User: The target is methylated-DNA--[protein]-cysteine S-methyltransferase from Corynebacterium.

Target sequence: MTKSAEYSTCDTPHGKFTVVCESETVLAAGWTSDAAELLVLVHPDIRPETITQNDDRCAAAISAVQAFYKGDFSAVGKLAVRQQSGPFRMRAWETLRKIPAGATLTYGEFAVQAGNPRAIRAAAGACAANAAVLFVPCHRVVSAGGNLGGFRYGVDIKQELLELETR

Starting minibinder: MRVILIDFDPRKVDVYYEDKNGKQKGVQIPSKSKKPTKEDIEKIKKALEELAKEKKEIPEGLVPPVMKYLEEQLEKGEYSIDASNVKPQ

Predicted starting complex, target first:
């Protein structure tokens, strides 16, 4: 009945970054100091009813974010993530986690890898609905023709993440 | 003009389609069931009929064969349904 989770916040070059964890599983993450803003991104069927600040419970996820900014881009991939949607969107999120740092896909290429070459709008919708940035690296999907496409936290951050990953 | 994907989420059904100009669009249909219900199927049918009849974004002849294919796929346990090759009658 009562679903609970923990959250913790760290500083990054792009501002405060908060993770929401249920046990050792990441439910949401993003550039905000307000964990409530992240909760609304979590599917209602798995959304915690209560969250409390707990640095120890979120330590692995926070350490992975800090490692990311220090050039260890694989650390965030070692954390379990839980997101809920329909089967295509969930497969799309799994596919995102397989895009290595330093690589990008266009939305069309991403739709192919997510299992439906024609479903480009649905694949873009998965990126837009992603609650757990960095842990599910939707920033690695870009528009064709040199445009980055959208990003919830702003195109400038998306560009800087991609630049960091290609150093 | 075609229906691309029907993706069943416990709280909604996402229907993606391609209009006459090749632009992909989506509609969301509320659901409260993890498994598709007869009510969900009726809501999808009504949404496709609206797209065809009122908004003229897909052919009316597309609705019956898409609905038949949808039900066949649901009986097989498929909840992410690629309808992109279904042709209008």
């Amino acid at each position: 009945m009562t679903k609970s989770a923990e959250y913790s916040t760290c500083d990054t070059p792009h501002g405060k970054f908060t993770v929401v964890c249920e046990s050792e599983t990441v439910l949401a993450a993003g550039w905000t100091s307000d964990a409530a803003e992240l909760l609304v991104l979590v599917h209602p069927d798995i959304r915690p009813e209560t969250i409390t600040q707990n640095d120890d419970r979120c330590a692995a996820a926070i350490s992975a974010v800090q490692a990311f900014y220090k050039g260890d881009f694989s650390a965030v991939g070692k954390l379990a993530v839980r997101q809920q949607s329909g089967p295509f969107r969930m497969r799309a999120w799994e596919t995102l986690r397989k895009i290595p740092a330093g690589a990008t896909l266009t939305y069309g290429e991403f739709a192919v890898q997510a299992g439906n070459p024609r479903a480009i709008r649905a694949a873009a919708g998965a990126c837009a609905a992603n609650a757990a940035v960095l842990f599910v690296p939707c920033h690695r999907v870009v528009s064709a023709g040199g445009n980055l496409g959208g990003f919830r936290y702003g195109v400038d951050i998306k560009q800087e993440l991609l630049e960091l990953e290609t150093r | 003009m075609r229906v691309i994907l029907i993706d069943f989420d416990p709280r909604k059904v996402d229907v993606y389609y391609e209009d006459k100009n090749g632009k992909q669009k989506g509609v969301q249909i509320p659901s409260k069931s993890k498994k598709p219900t007869k009510e969900d199927i009726e809501k999808i049918k009504k949404a496709l009929e609206e797209l065809a009849k009122e908004k003229k974004e897909i052919p009316e002849g597309l609705v019956p064969p898409v609905m038949k294919y949808l039900e066949e796929q649901l009986e097989k346990g498929e909840y992410s349904i690629d309808a992109s090759n279904v042709k209008p009658q």

All structures and binding effects here are predicted by computation, not measured in a laboratory.

Imagine a variant that differs from the starting binder only by D14Y. How would its affinity compare?

Advisor: Its predicted affinity is much lower, so the starting design stays. Asp14, on the binder's second strand, only grazes target Arg89, whereas tyrosine lies against it and forms a hydrogen bond. That added contact doesn't explain the loss, though giving up a negative charge near an arginine may contribute.

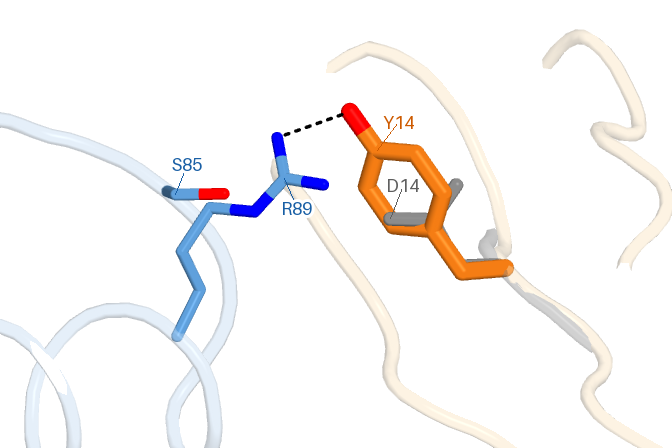
D14Y beside target Ser85 and Arg89, with the old side chain in gray, the new one in orange and target residues in blue. Throughout, dashed lines are the polar contacts of just the one model drawn; some don't hold up in repeat predictions, and the text doesn't count them.

User: With D7E, is binding tightened or loosened?

Advisor: Tightened, by the look of the prediction, making this the best design so far. Asp7, on the binder's first strand, rests against target Gly86 and Phe88 and hydrogen-bonds to the backbone of Phe88 and Arg89. Glutamate keeps all of that and also reaches Pro87, although binder Arg11 loses its packing against target His43 and Asp45.

Backbone NH groups at the start of a helix suit a carboxylate, and the extra methylene may let this one settle there more comfortably.

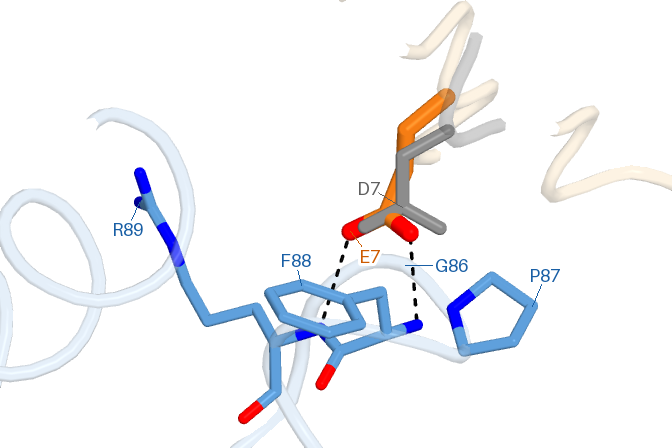
D7E with target Gly86, Pro87, Phe88 and Arg89.

User: After adding R2A, Y79V and D82R to that design, does it bind more or less avidly?

Advisor: Far less avidly, the prediction suggests, so none is kept. Ala2 removes a first-strand positive charge near target Arg118, which gains a salt bridge with binder Glu18. However, the loop swap Y79V gives up contact with target Pro87, and D82R, on the fourth strand, loses a hydrogen bond to target Asn116. These losses may outweigh the charge relief, but no single swap can be blamed.

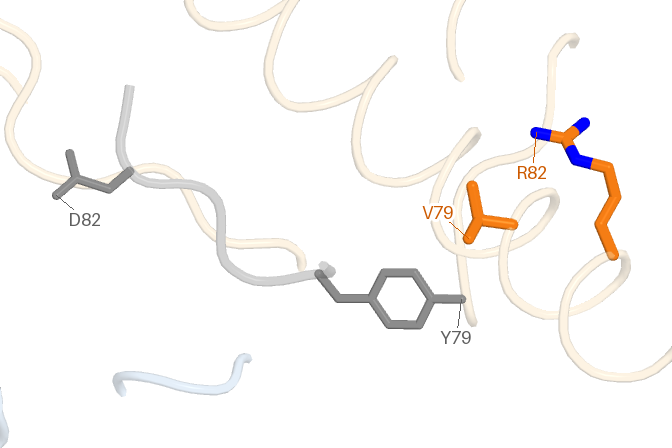
D82R and Y79V, with the old binder laid onto the new pose and no target residue near enough to draw.

User: Does a variant with E7D, D82E and S84P lose or gain affinity relative to the best design so far?

Advisor: It is predicted to lose affinity and is set aside. Asp7 no longer reaches target Pro87, Glu82 touches target Asn116 without the earlier hydrogen bond, and Pro84, in a binder loop, lacks serine's contact with target Arg118. Elsewhere, binder Asn85 gains a hydrogen bond to Arg118, while binder Asp9 loses one to target Ser85. Undoing the helpful D7E probably accounts for some of the decline.

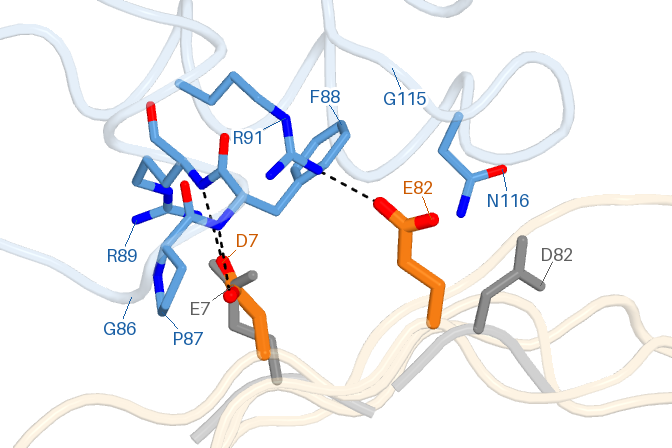
E7D and D82E with target residues including Pro87, Phe88, Arg89 and Asn116.

User: Tell me what P10N, K25E and S84W together do to affinity.

Advisor: They raise the predicted affinity, and all three join Glu7 in the best design so far. In the loop after the binder's first strand, Pro10 only skims the target, while Asn10 hydrogen-bonds to target Asp45. Its neighbor Asp9 now bonds to target His43 through backbone, and binder Arg11 regains contact with that histidine.

Trp84 lies against target Arg118 as serine does, but offers a broad aromatic face, which generally suits arginine. Position 25, on the third strand, hardly meets target Arg121 either way, though glutamate's charge may be more welcome there. The credit cannot be divided among these swaps.

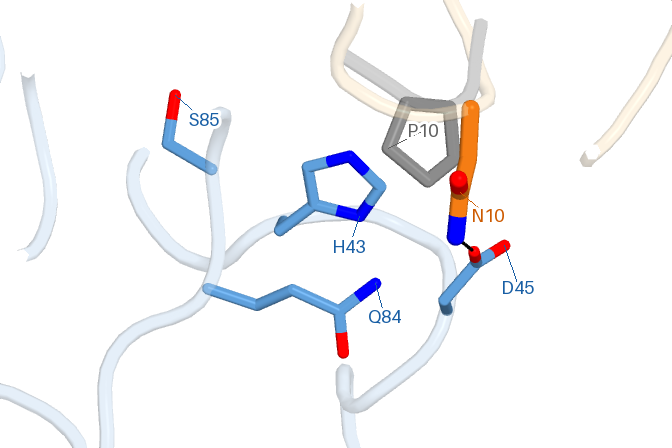
P10N with target His43, Asp45, Gln84 and Ser85.

User: Suppose that design also carries E7Q, Y79F and D82G. How would its affinity compare?

Advisor: Much lower affinity is expected, and the swaps are dropped. The variant has no reliable modelled placement, so its contacts are unknown. Gln7 removes the charge facing the backbone of target Phe88 and Arg89, Phe79 removes a hydroxyl from the ring beside target Pro87, and Gly82 may loosen the binder's fourth strand. Any of these could contribute.

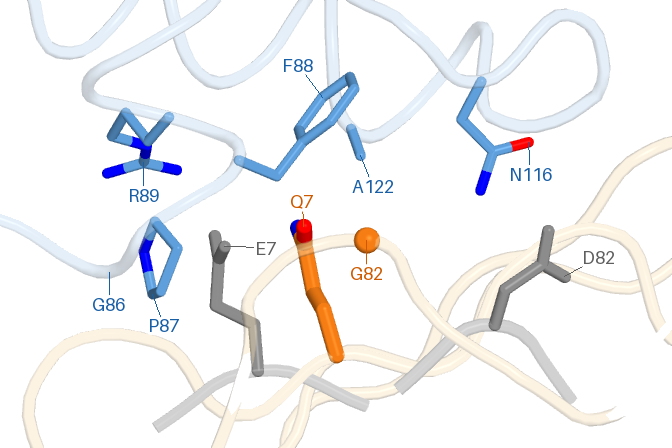
E7Q and D82G laid onto the earlier design's pose, near target Gly86 to Arg89, Asn116 and Ala122.

User: With I4L, E7I and Y16G, is binding tightened or loosened?

Advisor: Greatly loosened, going by the prediction, which finds no dependable bound arrangement. In the best design so far, which stands, first-strand Ile4 sits against target Arg118 and Ala119, and second-strand Tyr16 against target Arg121 and Ala122. Leucine reshapes the first side chain and glycine deletes the second, while Ile7 cannot make glutamate's side-chain hydrogen bonds. Two patches are plausibly weakened at once.

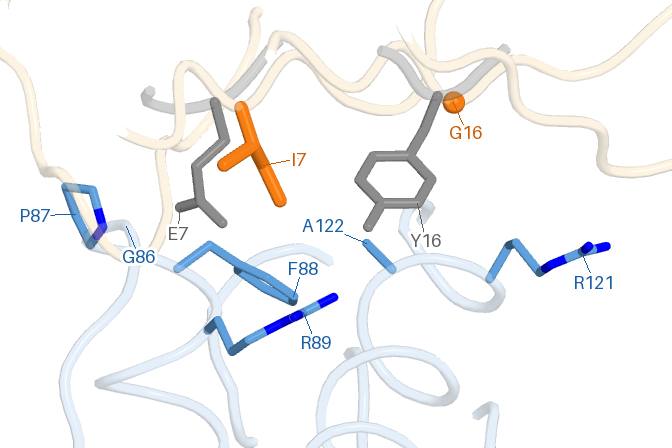
E7I and Y16G laid onto the earlier design's pose, with target Gly86 to Arg89, Arg121 and Ala122.

User: After D9I alone, does the binder hold the target more or less avidly?

Advisor: Far less avidly, as modelled, so Asp9 stays. This loop residue nestles against target Ser85, hydrogen-bonds to it, and makes a backbone hydrogen bond with target His43. With isoleucine, the binder cannot be placed with confidence. A branched, nonpolar side chain probably fits poorly in this polar spot and may also distort the loop.

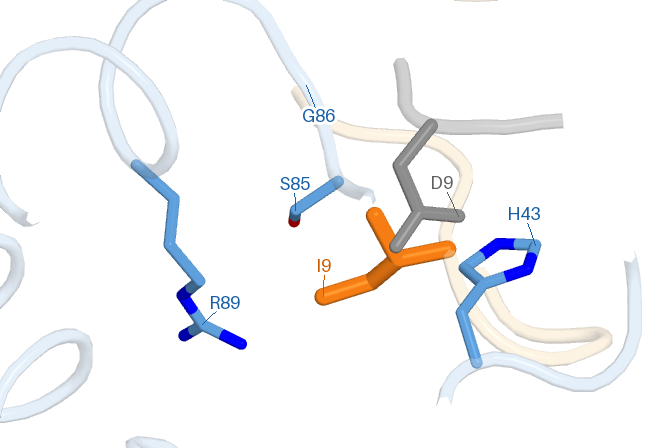
D9I with target His43, Ser85, Gly86 and Arg89.

User: Does the R11Q variant lose or gain affinity?

Advisor: Neither gain nor loss is evident in the prediction, and Arg11 is retained. From the same binder loop, arginine touches target His43 and forms a salt bridge with Asp45. Glutamate's neutral cousin, glutamine, gives up the bridge but leans on target His43 and Pro44. Either the bridge is worth little, as is common for exposed ones, or the new contact compensates.

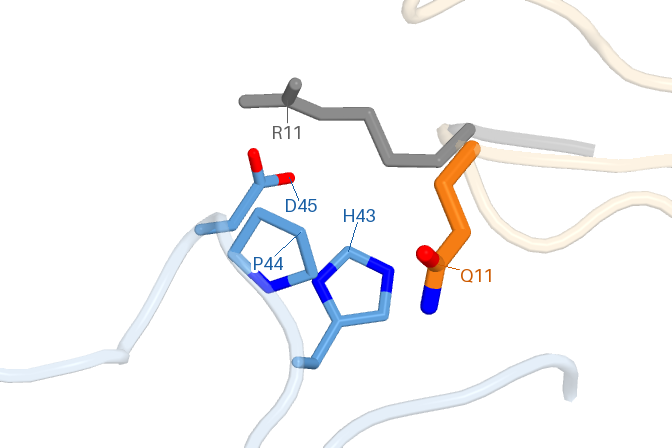
R11Q with target His43, Pro44 and Asp45.

User: Tell me what R11G, Y16M and Q24N do to affinity.

Advisor: They lower it sharply in the prediction, leaving no trustworthy complex, and are discarded. Gln24, on the binder's third strand, hydrogen-bonds to the backbone of target Arg118, Ile120 and Arg121, and asparagine may be too short to do so. Met16 also removes the ring beside Arg121, and Gly11 may make its loop floppier, so the cause is not isolated.

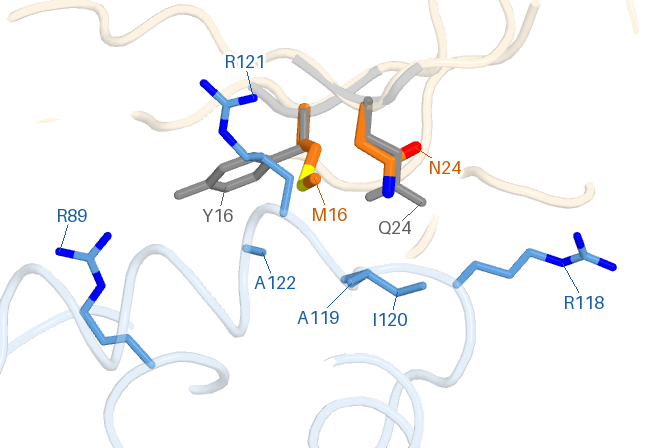
Q24N and Y16M laid onto the earlier design's pose, with target Arg89 and Arg118 to Ala122.

User: Imagine E7Y as the only change to the best design so far. How would affinity compare?

Advisor: The computed affinity is far lower, with no convincing docked structure, so Glu7 remains. Glutamate fits against target Gly86, Pro87 and Phe88 while accepting hydrogen bonds from the target's backbone. A bulky, neutral tyrosine probably cannot reproduce that fit. Since aspartate also trails glutamate, both reach and chemistry appear to matter here.

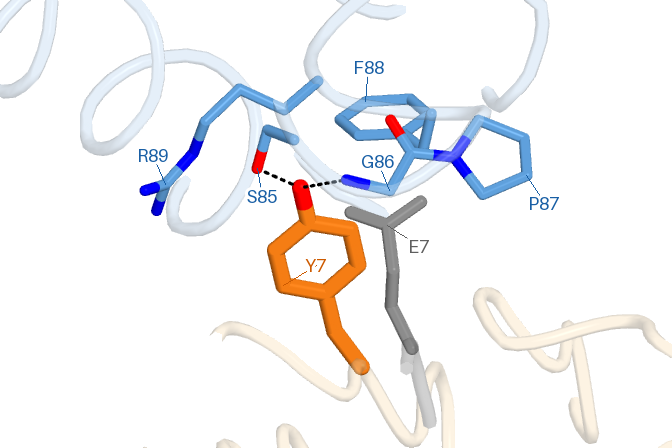
E7Y with target Ser85 to Arg89.

User: With Y16D, Q24V and W84Y, is binding tightened or loosened?

Advisor: Loosened a great deal, by the look of the prediction, and nothing carries forward. The variant's position on the target is uncertain. Asp16 lacks the ring that covers target Arg121 and Ala122, Val24 has no amide to bond with the nearby target backbone, and Tyr84 offers target Arg118 a smaller ring. Together they may undermine the hold on this arginine-rich patch.

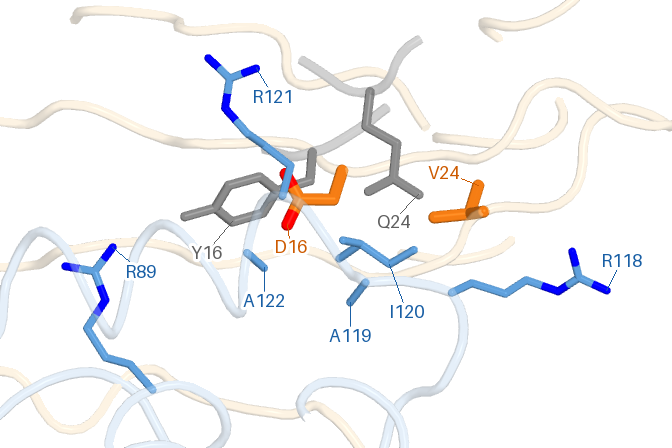
Q24V and Y16D laid onto the earlier design's pose, with target Arg89 and Arg118 to Ala122.

User: After E7D, R11Y and W84S, is the target bound more or less avidly?

Advisor: Much less avidly, it is predicted, so the best design so far is unchanged. Asp7 again falls short of target Pro87. Tyr11 spreads over target His43, Pro44 and Asp45, trading the salt bridge for a hydrogen bond, while binder Asp9 loses its backbone bond with His43. Binder Ser84 and Asn85 both gain hydrogen bonds to target Arg118. The new bonds apparently do not compensate, though the contacts hardly explain so large a drop.

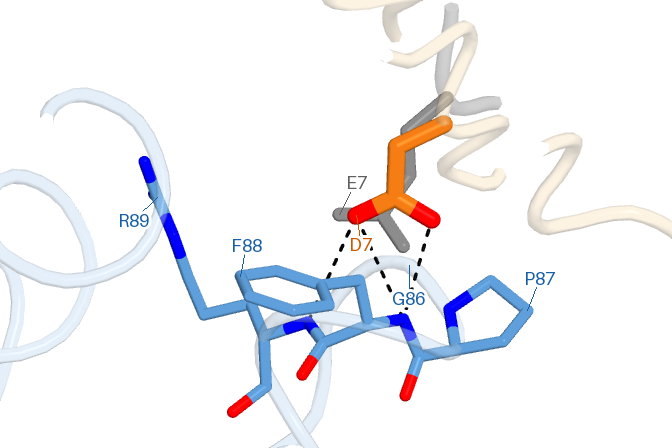
E7D with target Gly86, Pro87, Phe88 and Arg89.

User: Does the Y79E variant lose or gain affinity?

Advisor: Neither, with predicted affinity about the same, so Tyr79 stays. Glutamate rests against target Pro87 just as tyrosine does, perhaps through its methylene groups. This loop position therefore does not seem to need an aromatic ring.

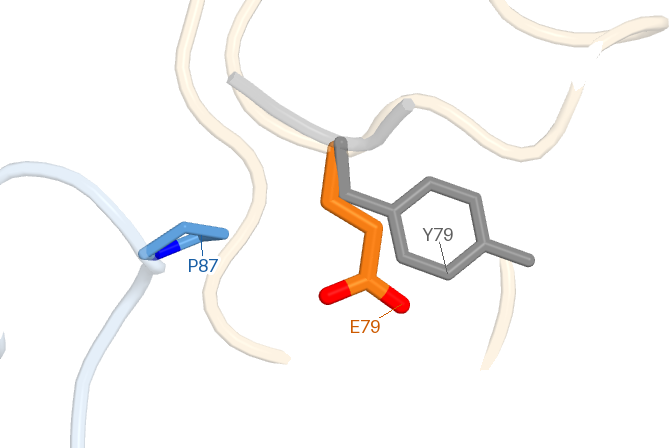
Y79E beside target Pro87.

User: Tell me what E7D, R11Q and K76S do to affinity.

Advisor: They lower the computed affinity greatly and are not adopted. Asp7 loses target Pro87, and Gln11 exchanges the salt bridge with target Asp45 for contact with Pro44. Position 76, in the binder's second helix, has no lasting target contact before or after. Binder Ser80 and Trp84 also slip off target Pro87 and Arg118, respectively. R11Q alone is about neutral, which points toward E7D, although an indirect effect of K76S or of the combination is possible.

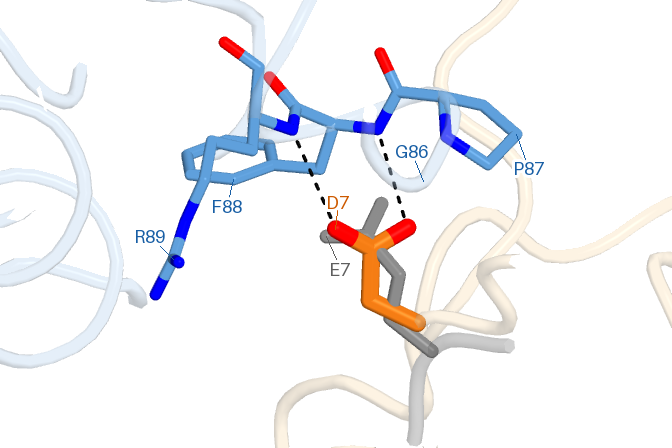
E7D next to target Gly86 to Arg89.

User: Imagine a version with D9E, R11K and Y16L. How would its affinity compare?

Advisor: Far lower affinity is predicted, without a reliable binding geometry, and these swaps are rejected. Glu9 keeps its charge but may be too long for the spot at target Ser85. Lys11 could in principle still pair with target Asp45, while Leu16 offers target Arg121 no aromatic face. Preserving charges is evidently not enough, but the individual effects are unresolved.

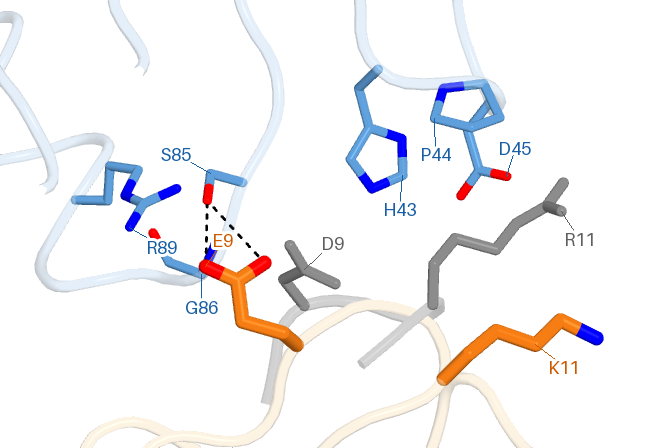
D9E and R11K with target His43, Pro44, Asp45, Ser85, Gly86 and Arg89.

User: Which design is best overall, and what does this target want from a binder?

Advisor: The best carries D7E, P10N, K25E and S84W, and is predicted to bind far better than the start, with a confidently modelled interface.

Its sequence: MRVILIEFDNRKVDVYYEDKNGKQEGVQIPSKSKKPTKEDIEKIKKALEELAKEKKEIPEGLVPPVMKYLEEQLEKGEYSIDAWNVKPQ

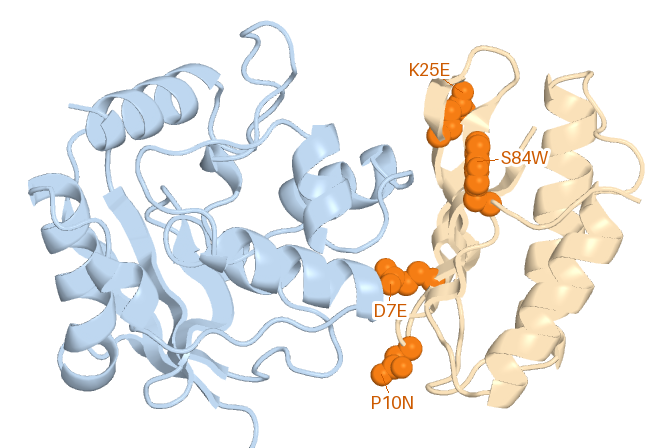
The whole final complex, with the target in pale blue, the binder in pale orange and side chains that differ from the start as orange spheres.

The predictions most clearly favor glutamate at binder position 7, long enough to touch target Pro87 while bonding to the backbone of Phe88 and Arg89, and a small, polar aspartate at position 9 beside target Ser85. Nearby, binder Leu5 supplies nonpolar contact with target Phe88, and binder Asn10 a hydrogen bond to target Asp45.

Along target Arg118 to Ala122, the favored binder presents nonpolar Ile4, aromatic Tyr16 and Trp84, and the amide of Gln24, though their support comes only from contacts and combined swaps. Binder positions 11 and 79 are more forgiving, accepting glutamine and glutamate, respectively.

The predictions argue against shortening Glu7 or making it aromatic, putting isoleucine at position 9 or tyrosine at position 14, and replacing Tyr16 and Gln24 together.